The target is an antibiotic biosynthesis monooxygenase from Eubacteriales: MCGRGILFNVNENIVKCGLESSYIRFVRDLNRYLLAKYPNFYLGLQLYRDRSIPNVFHVIAAYRDVPGIYAVAPIISKRIGDIYESVWGNSVQRTSIVSFLNSKKINL

The starting binder is a nanobody of 116 residues: EVQLVESGGGLVQPGRSLTLSCAASGFTVDDNVMGWYRQAPGKQRELVAAIFMSYKRYADSVKGRFTISRDNAKNSIYLQMNSLRPEDTALYYCAALIIDRSRHYWGQGTQVTVSS

A model of the two together, with the target as the first chain:
Amino acid sequence: MCGRGILFNVNENIVKCGLESSYIRFVRDLNRYLLAKYPNFYLGLQLYRDRSIPNVFHVIAAYRDVPGIYAVAPIISKRIGDIYESVWGNSVQRTSIVSFLNSKKINL
Amino acid sequence: EVQLVESGGGLVQPGRSLTLSCAASGFTVDDNVMGWYRQAPGKQRELVAAIFMSYKRYADSVKGRFTISRDNAKNSIYLQMNSLRPEDTALYYCAALIIDRSRHYWGQGTQVTVSS
């Protein structure tokens, strides 16, 4: 049984204090936008908030491991970065933790 | 073909207002990041305002004085500039970051001059 792989990107986002609620809304809207724009490659994201440091977030984005993904995923990642720069600038500081971690899904 | 056409620039006195317009064709302003940049003589081009969906950002130097807006029906963006100062004198560019293209697109610019 050959299953599809999933490529993961993990970013840490430090949000300027006081902007956390608007940042969470933005991430929801961005996720819907990317799902609409890249339906063949983008699987969505999960957003986690640090329990101790309330302005620190972790974003886990997932991509289908299909033909062409290694050419497309960096392009999508760059677009996301450009959108963040345009909307947030220095109010959100993004750090890549993991780029394109390839994994195979194990059906349970 | 992507095209951005700015208008509305001119010579105005300090403290007055001006509205810039940018008409876009070849893509939808609603679906993309749109912005206004400016470049004064001898300076680097700088962001003035950006809009994406309902999210707006302004340069610190213009916050409270300038407002970016979008009219999806006219496929256009605007920059309302209030309380103009001599330091706002620059060539103002409309810009687009189009999701399925790899680079910024720019208009030709419209000159704003603020002087007595």

The site is a largely helical surface where the target's hydrophobic F26, Y33, I83, V87 and W88 lie among charged D29, K37, R79 and D82. The binder meets it mainly through its CDR2 and CDR3 loops. Residues are numbered sequentially along each chain, without an antibody numbering scheme.

All structures and outcomes here are computed predictions, not measurements. Each candidate is compared with its parent, the best design so far.

Problem: Does D30S, in CDR1, disrupt the binder's association with the target?

Solution: No, predicted association is promoted, and this candidate becomes the parent. Neither aspartate nor serine holds a steady target contact here, so the benefit is probably indirect. The salt bridge to target K37 passes from binder D31 to D100, while binder V33 gains packing against target S86, and binder I99 against target I83.

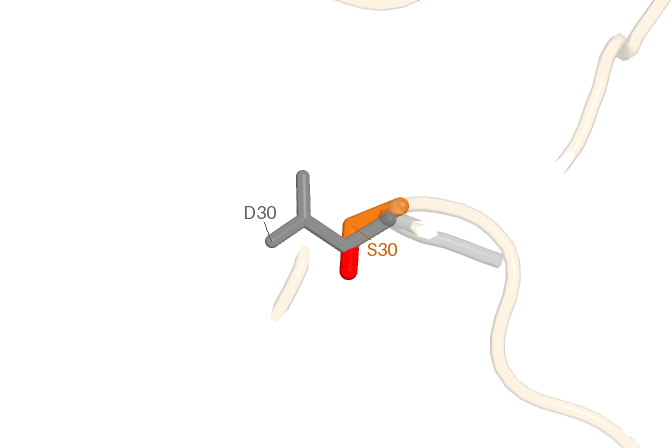
D30S is shown with no target residue near enough to draw; close-ups color the old side chain gray, the new one orange and target residues blue. The close-ups each come from a single predicted structure, whose polar contacts are dashed; some don't hold up in repeat predictions, and the text doesn't count them.

Problem: Does L97K, in CDR3, confer improved recognition of the target?

Solution: No; predicted recognition is about the same, and the parent stays. Lysine keeps leucine's packing against target D82, adding a hydrogen bond to S86 and a backbone one to R79. Losses elsewhere, including binder I99's backbone bond to target R79, may cancel the gains.

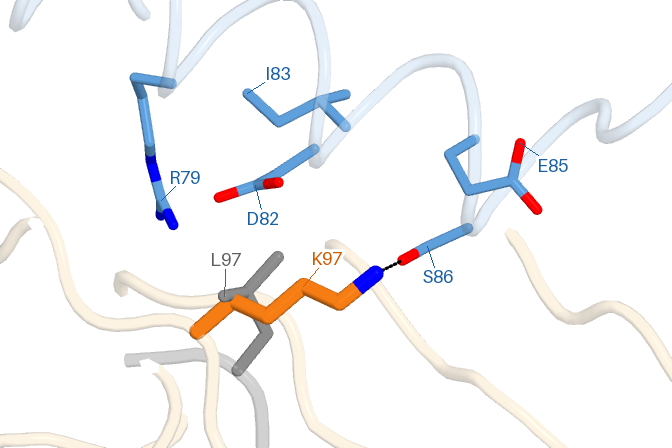
L97K is shown with target R79, D82, I83, E85 and S86.

Problem: Might you tell me whether D100P, in CDR3, makes this a weaker binder?

Solution: Yes, a far weaker one in the prediction. Aspartate forms a salt bridge with target K37 and a backbone hydrogen bond with R79, whereas proline only grazes I75. Binder I99 and S102 also lose their bonds to target R79, suggesting that proline's constrained backbone distorts the loop.

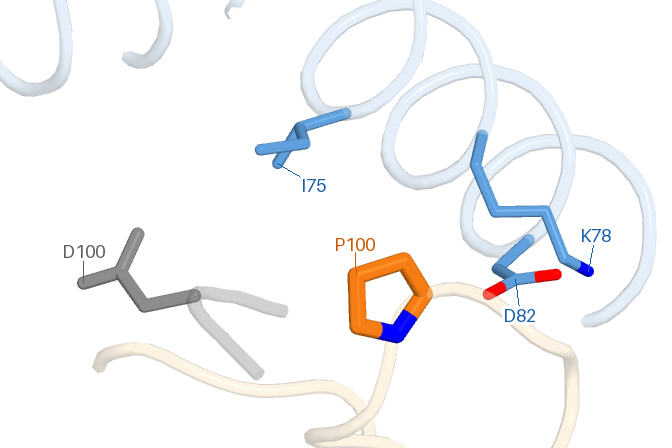
D100P is shown with target I75, K78 and D82, the old binder overlaid on the new pose.

Problem: Would V33Q, in CDR1, give a stronger or a weaker candidate for binding the target?

Solution: Far weaker, the prediction suggests. Glutamine keeps valine's contact with target S86 and also reaches I83, but binder S102 loses its hydrogen bond to target R79. A longer, polar side chain may fit poorly beside this hydrophobic patch, even though it touches more of it.

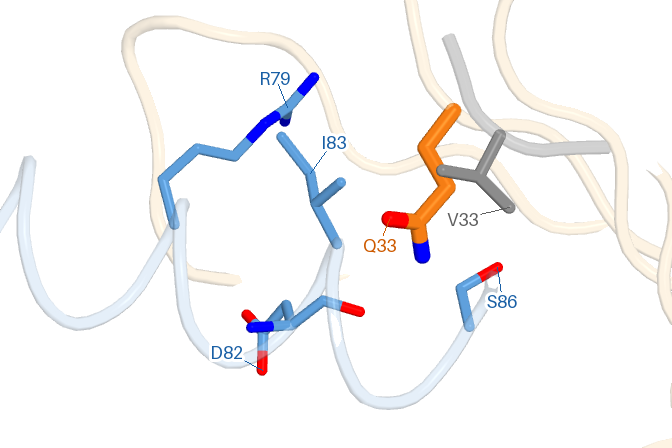
V33Q is shown with target R79, D82, I83 and S86.

Problem: Does V33T disrupt the binder's association with the target?

Solution: Yes, modelled association is disrupted. Threonine rests against target S86 as valine does, while binder M53 loses contact with target Y33. Since threonine is nearly valine's shape with a hydroxyl replacing a methyl, polarity is a plausible liability for both this edit and glutamine.

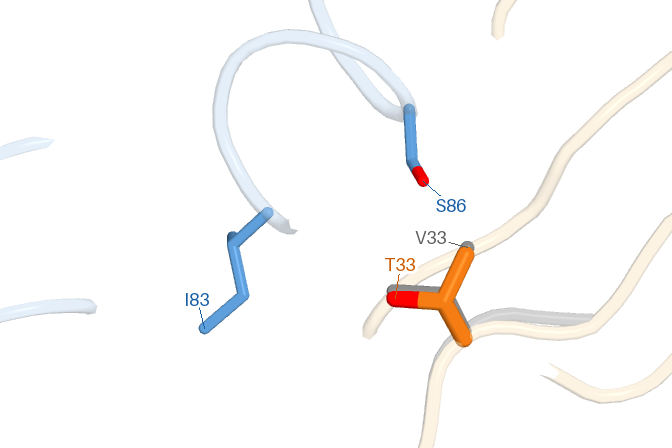
V33T is shown with target I83 and S86.

Problem: Does I99S, in CDR3, confer improved recognition of the target?

Solution: No, predicted recognition worsens. Isoleucine nestles against target Y33, R79 and I83, with a backbone hydrogen bond to R79, whereas serine merely brushes R79. Binder D100 also loses its bonds to target K37 and R79, so isoleucine probably helps seat the loop.

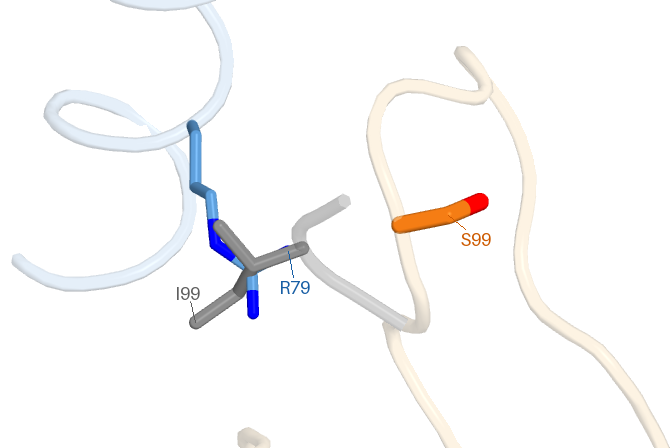
I99S is shown with target R79, the old binder overlaid on the new pose.

Problem: Could you tell me whether S102Q, in CDR3, makes this a weaker binder?

Solution: Yes, it is predicted to be weaker. Serine hydrogen-bonds to target R79, while glutamine only lies against it. Glutamine can form such bonds too, but its extra length may put the polar group out of position.

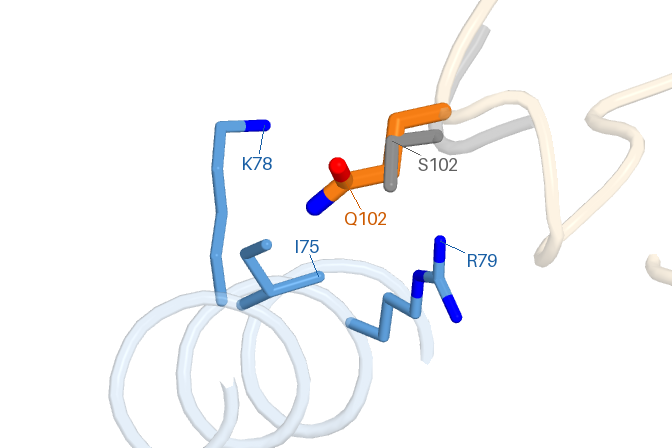
S102Q is shown with target I75, K78 and R79.

Problem: Would the I99L variant be a stronger or a weaker candidate?

Solution: Far weaker, by the prediction. Leucine retains isoleucine's contacts with target Y33, R79 and I83, so these do not explain the drop. Elsewhere, hydrogen bonds disappear between binder R57 and target S86, and between binder S102 and target R79. Moving the side chain's branch point may shift how the binder sits; together with the serine result, this suggests that isoleucine's particular shape matters.

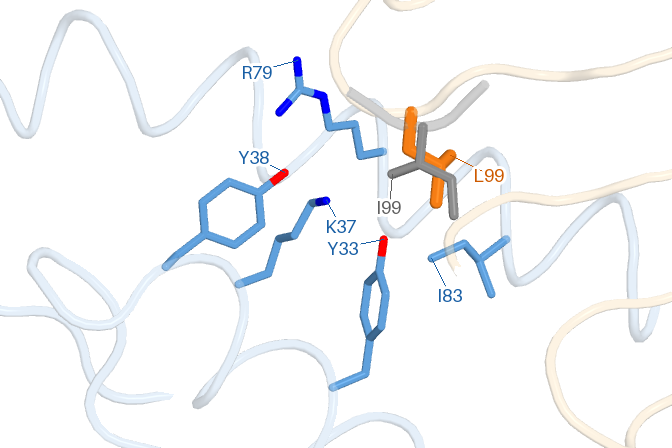
I99L is shown with target Y33, K37, Y38, R79 and I83.

Problem: Does D100Q disrupt the binder's association with the target?

Solution: No, computed association is essentially unaffected, and the parent still carries only D30S. Glutamine gives up the salt bridge to target K37 but keeps the backbone bond to R79 and adds hydrogen bonds to Y38 and R79. Binder D31 takes over that salt bridge, which may compensate.

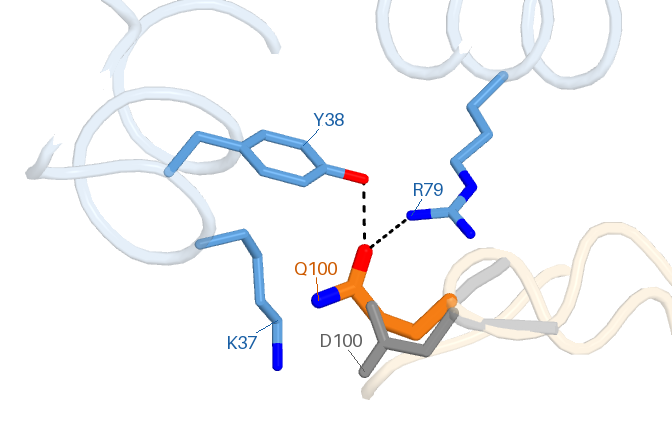
D100Q is shown with target K37, Y38 and R79.

Problem: Does R57N, in CDR2, confer improved recognition of the target?

Solution: Yes, predicted recognition improves, making D30S+R57N the parent. Arginine bonds to the target backbone at E85 and S86 and leans on V87 and W88; asparagine instead bonds to the backbone of V87. Binder V33 now reaches target I83 and V87, and binder F52 trades target V87 for L30. The shorter side chain may let these hydrophobic surfaces settle together, despite hydrogen bonds lost by binder D31 and Y55.

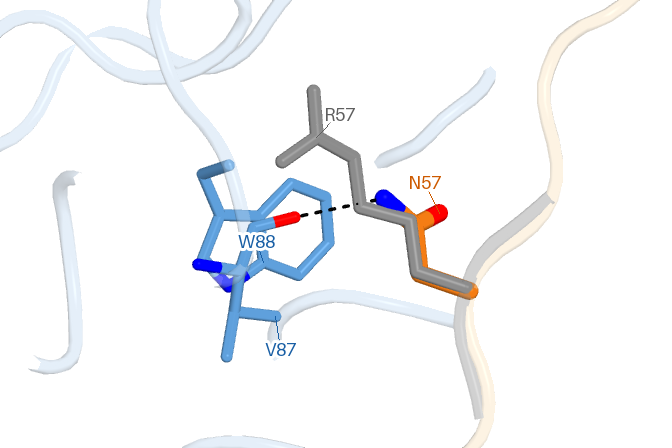
R57N is shown with target V87 and W88, the old binder overlaid on the new pose.

Problem: I wonder, does D100E make this a weaker binder?

Solution: Not weaker, just about equivalent in the prediction, so the parent stays. In this parent, aspartate forms salt bridges with target K37 and R79. The longer glutamate loses the bridge to R79 but keeps the one to K37, along with packing and a backbone bond to R79, which apparently suffices.

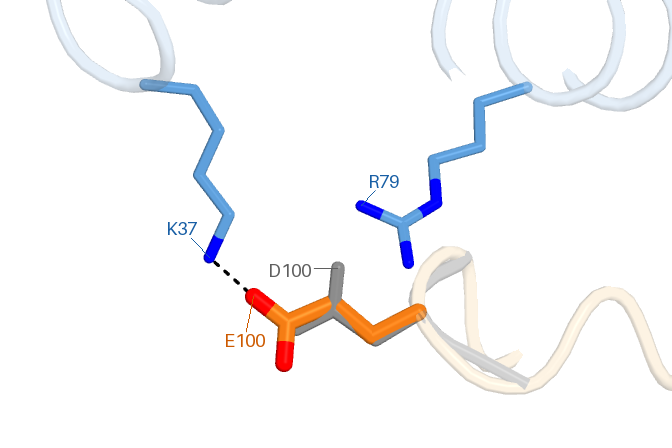
D100E is shown with target K37 and R79.

Problem: Would Y55F, in CDR2, give a stronger or a weaker candidate?

Solution: Stronger, the prediction suggests, and D30S+R57N+Y55F becomes the parent. Removing the hydroxyl costs a hydrogen bond to target S22, but the ring still sits among S22, R25, F26, D29, V87 and W88, and the backbone bond to D29 survives. Binder F52 regains target V87, and binder N57 gains packing against target W88. A partly buried hydroxyl may cost more in lost contact with water than its bond repays.

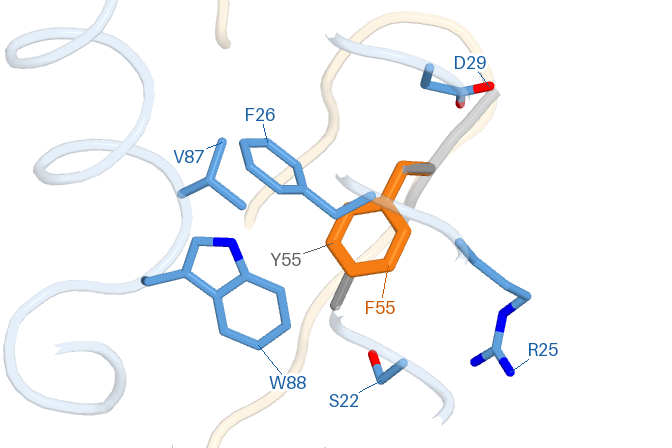
Y55F is shown with target S22, R25, F26, D29, V87 and W88.

Problem: On this new parent, does D100E disrupt association with the target?

Solution: No, predicted association is about the same, and the edit is set aside. Glutamate again keeps the salt bridge to target K37 and the backbone bond to R79, while packing replaces the bridge to R79. Glutamate and glutamine both preserve that backbone bond and proline does not, so loop geometry may matter more here than charge.

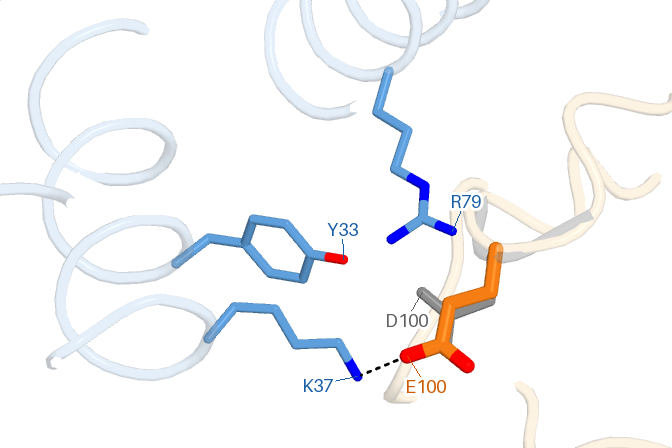
D100E is shown with target Y33, K37 and R79.

Problem: Does S102H confer improved recognition of the target?

Solution: No; modelled recognition is essentially unaffected, and serine stays. In this parent, serine hydrogen-bonds to target D82, whereas histidine bonds to R79 and lies against K78 and R79. Keeping a hydrogen bond may be what separates histidine from glutamine, though they are tried on different parents.

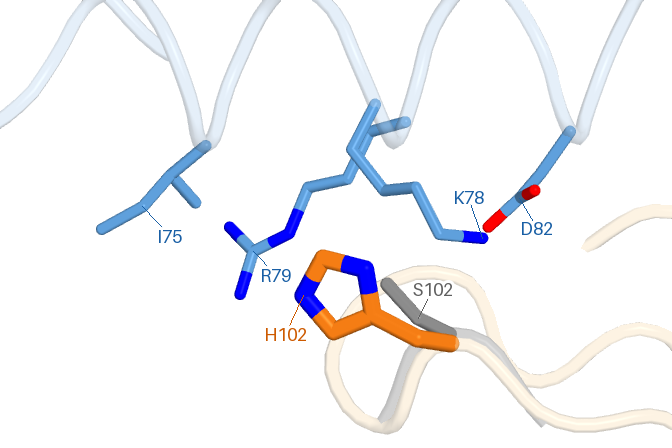
S102H is shown with target I75, K78, R79 and D82.

Problem: Might you tell me if A50V, in CDR2, makes this a weaker binder?

Solution: Not weaker, just roughly equivalent as computed, so alanine stays. Both side chains touch target V87. With valine, binder F52 loses its packing against that residue and binder N57 its hydrogen bond to it, so the added bulk may simply displace its neighbors.

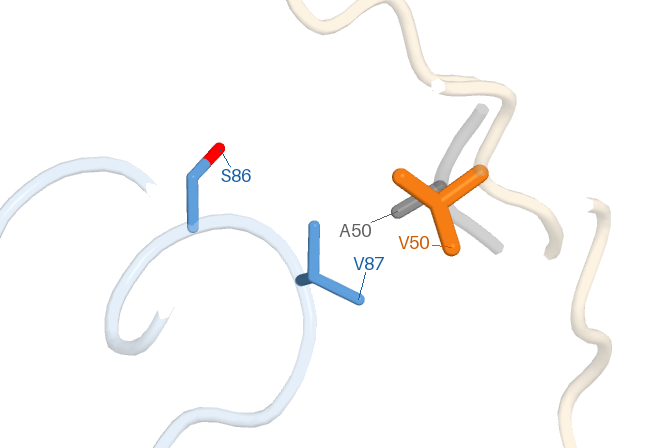
A50V is shown with target S86 and V87.

Problem: Would F52L, in CDR2, give a stronger or a weaker candidate?

Solution: Far weaker, according to the prediction. Phenylalanine spans target F26, L30, Y33, I83 and V87, while leucine makes only glancing contact with F26, D29 and I83. Binder S54 also loses its backbone bond to target D29. Leucine is hydrophobic but probably lacks the reach and flat face needed to fill this space.

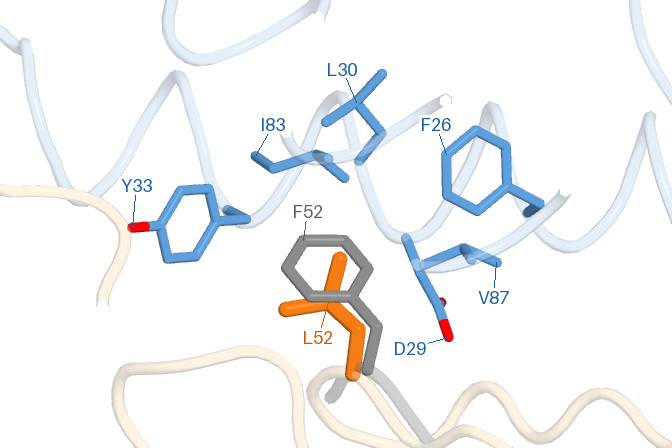
F52L is shown with target F26, D29, L30, Y33, I83 and V87.

The best design overall is D30S+R57N+Y55F, which has a confidently modelled interface and is predicted to be far better than the start: EVQLVESGGGLVQPGRSLTLSCAASGFTVSDNVMGWYRQAPGKQRELVAAIFMSFKNYADSVKGRFTISRDNAKNSIYLQMNSLRPEDTALYYCAALIIDRSRHYWGQGTQVTVSS

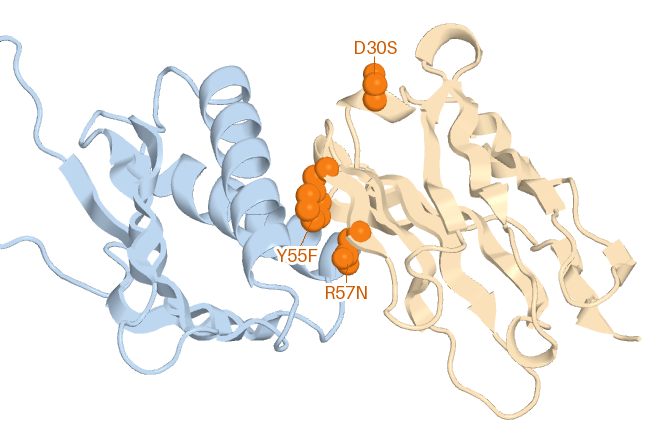
The final complex is shown with the target pale blue, the binder pale orange and the side chains that differ from the start as orange spheres.

Against this target, the predictions favor a hydrophobic center built on CDR2. Binder F52 supplies an aromatic ring to the patch around target F26, Y33 and I83, and binder F55 supplies a ring without a hydroxyl beside target V87 and W88. Binder M53 and S54 also meet target D29, though no edit tests them. The predictions further favor valine at binder position 33, isoleucine at 99, asparagine over arginine at 57, and serine over aspartate at 30, away from direct contact.

Around that center, they favor polar links from CDR3 to target K37, R79 and D82. Binder position 100 accepts aspartate, glutamate or glutamine with its backbone bond intact, and 102 accepts serine or histidine with a hydrogen bond in place. Valine at 50 and lysine at 97 bring no clear gain. The predictions argue against polar side chains at binder position 33, leucine at 52, serine or leucine at 99, proline at 100 and glutamine at 102.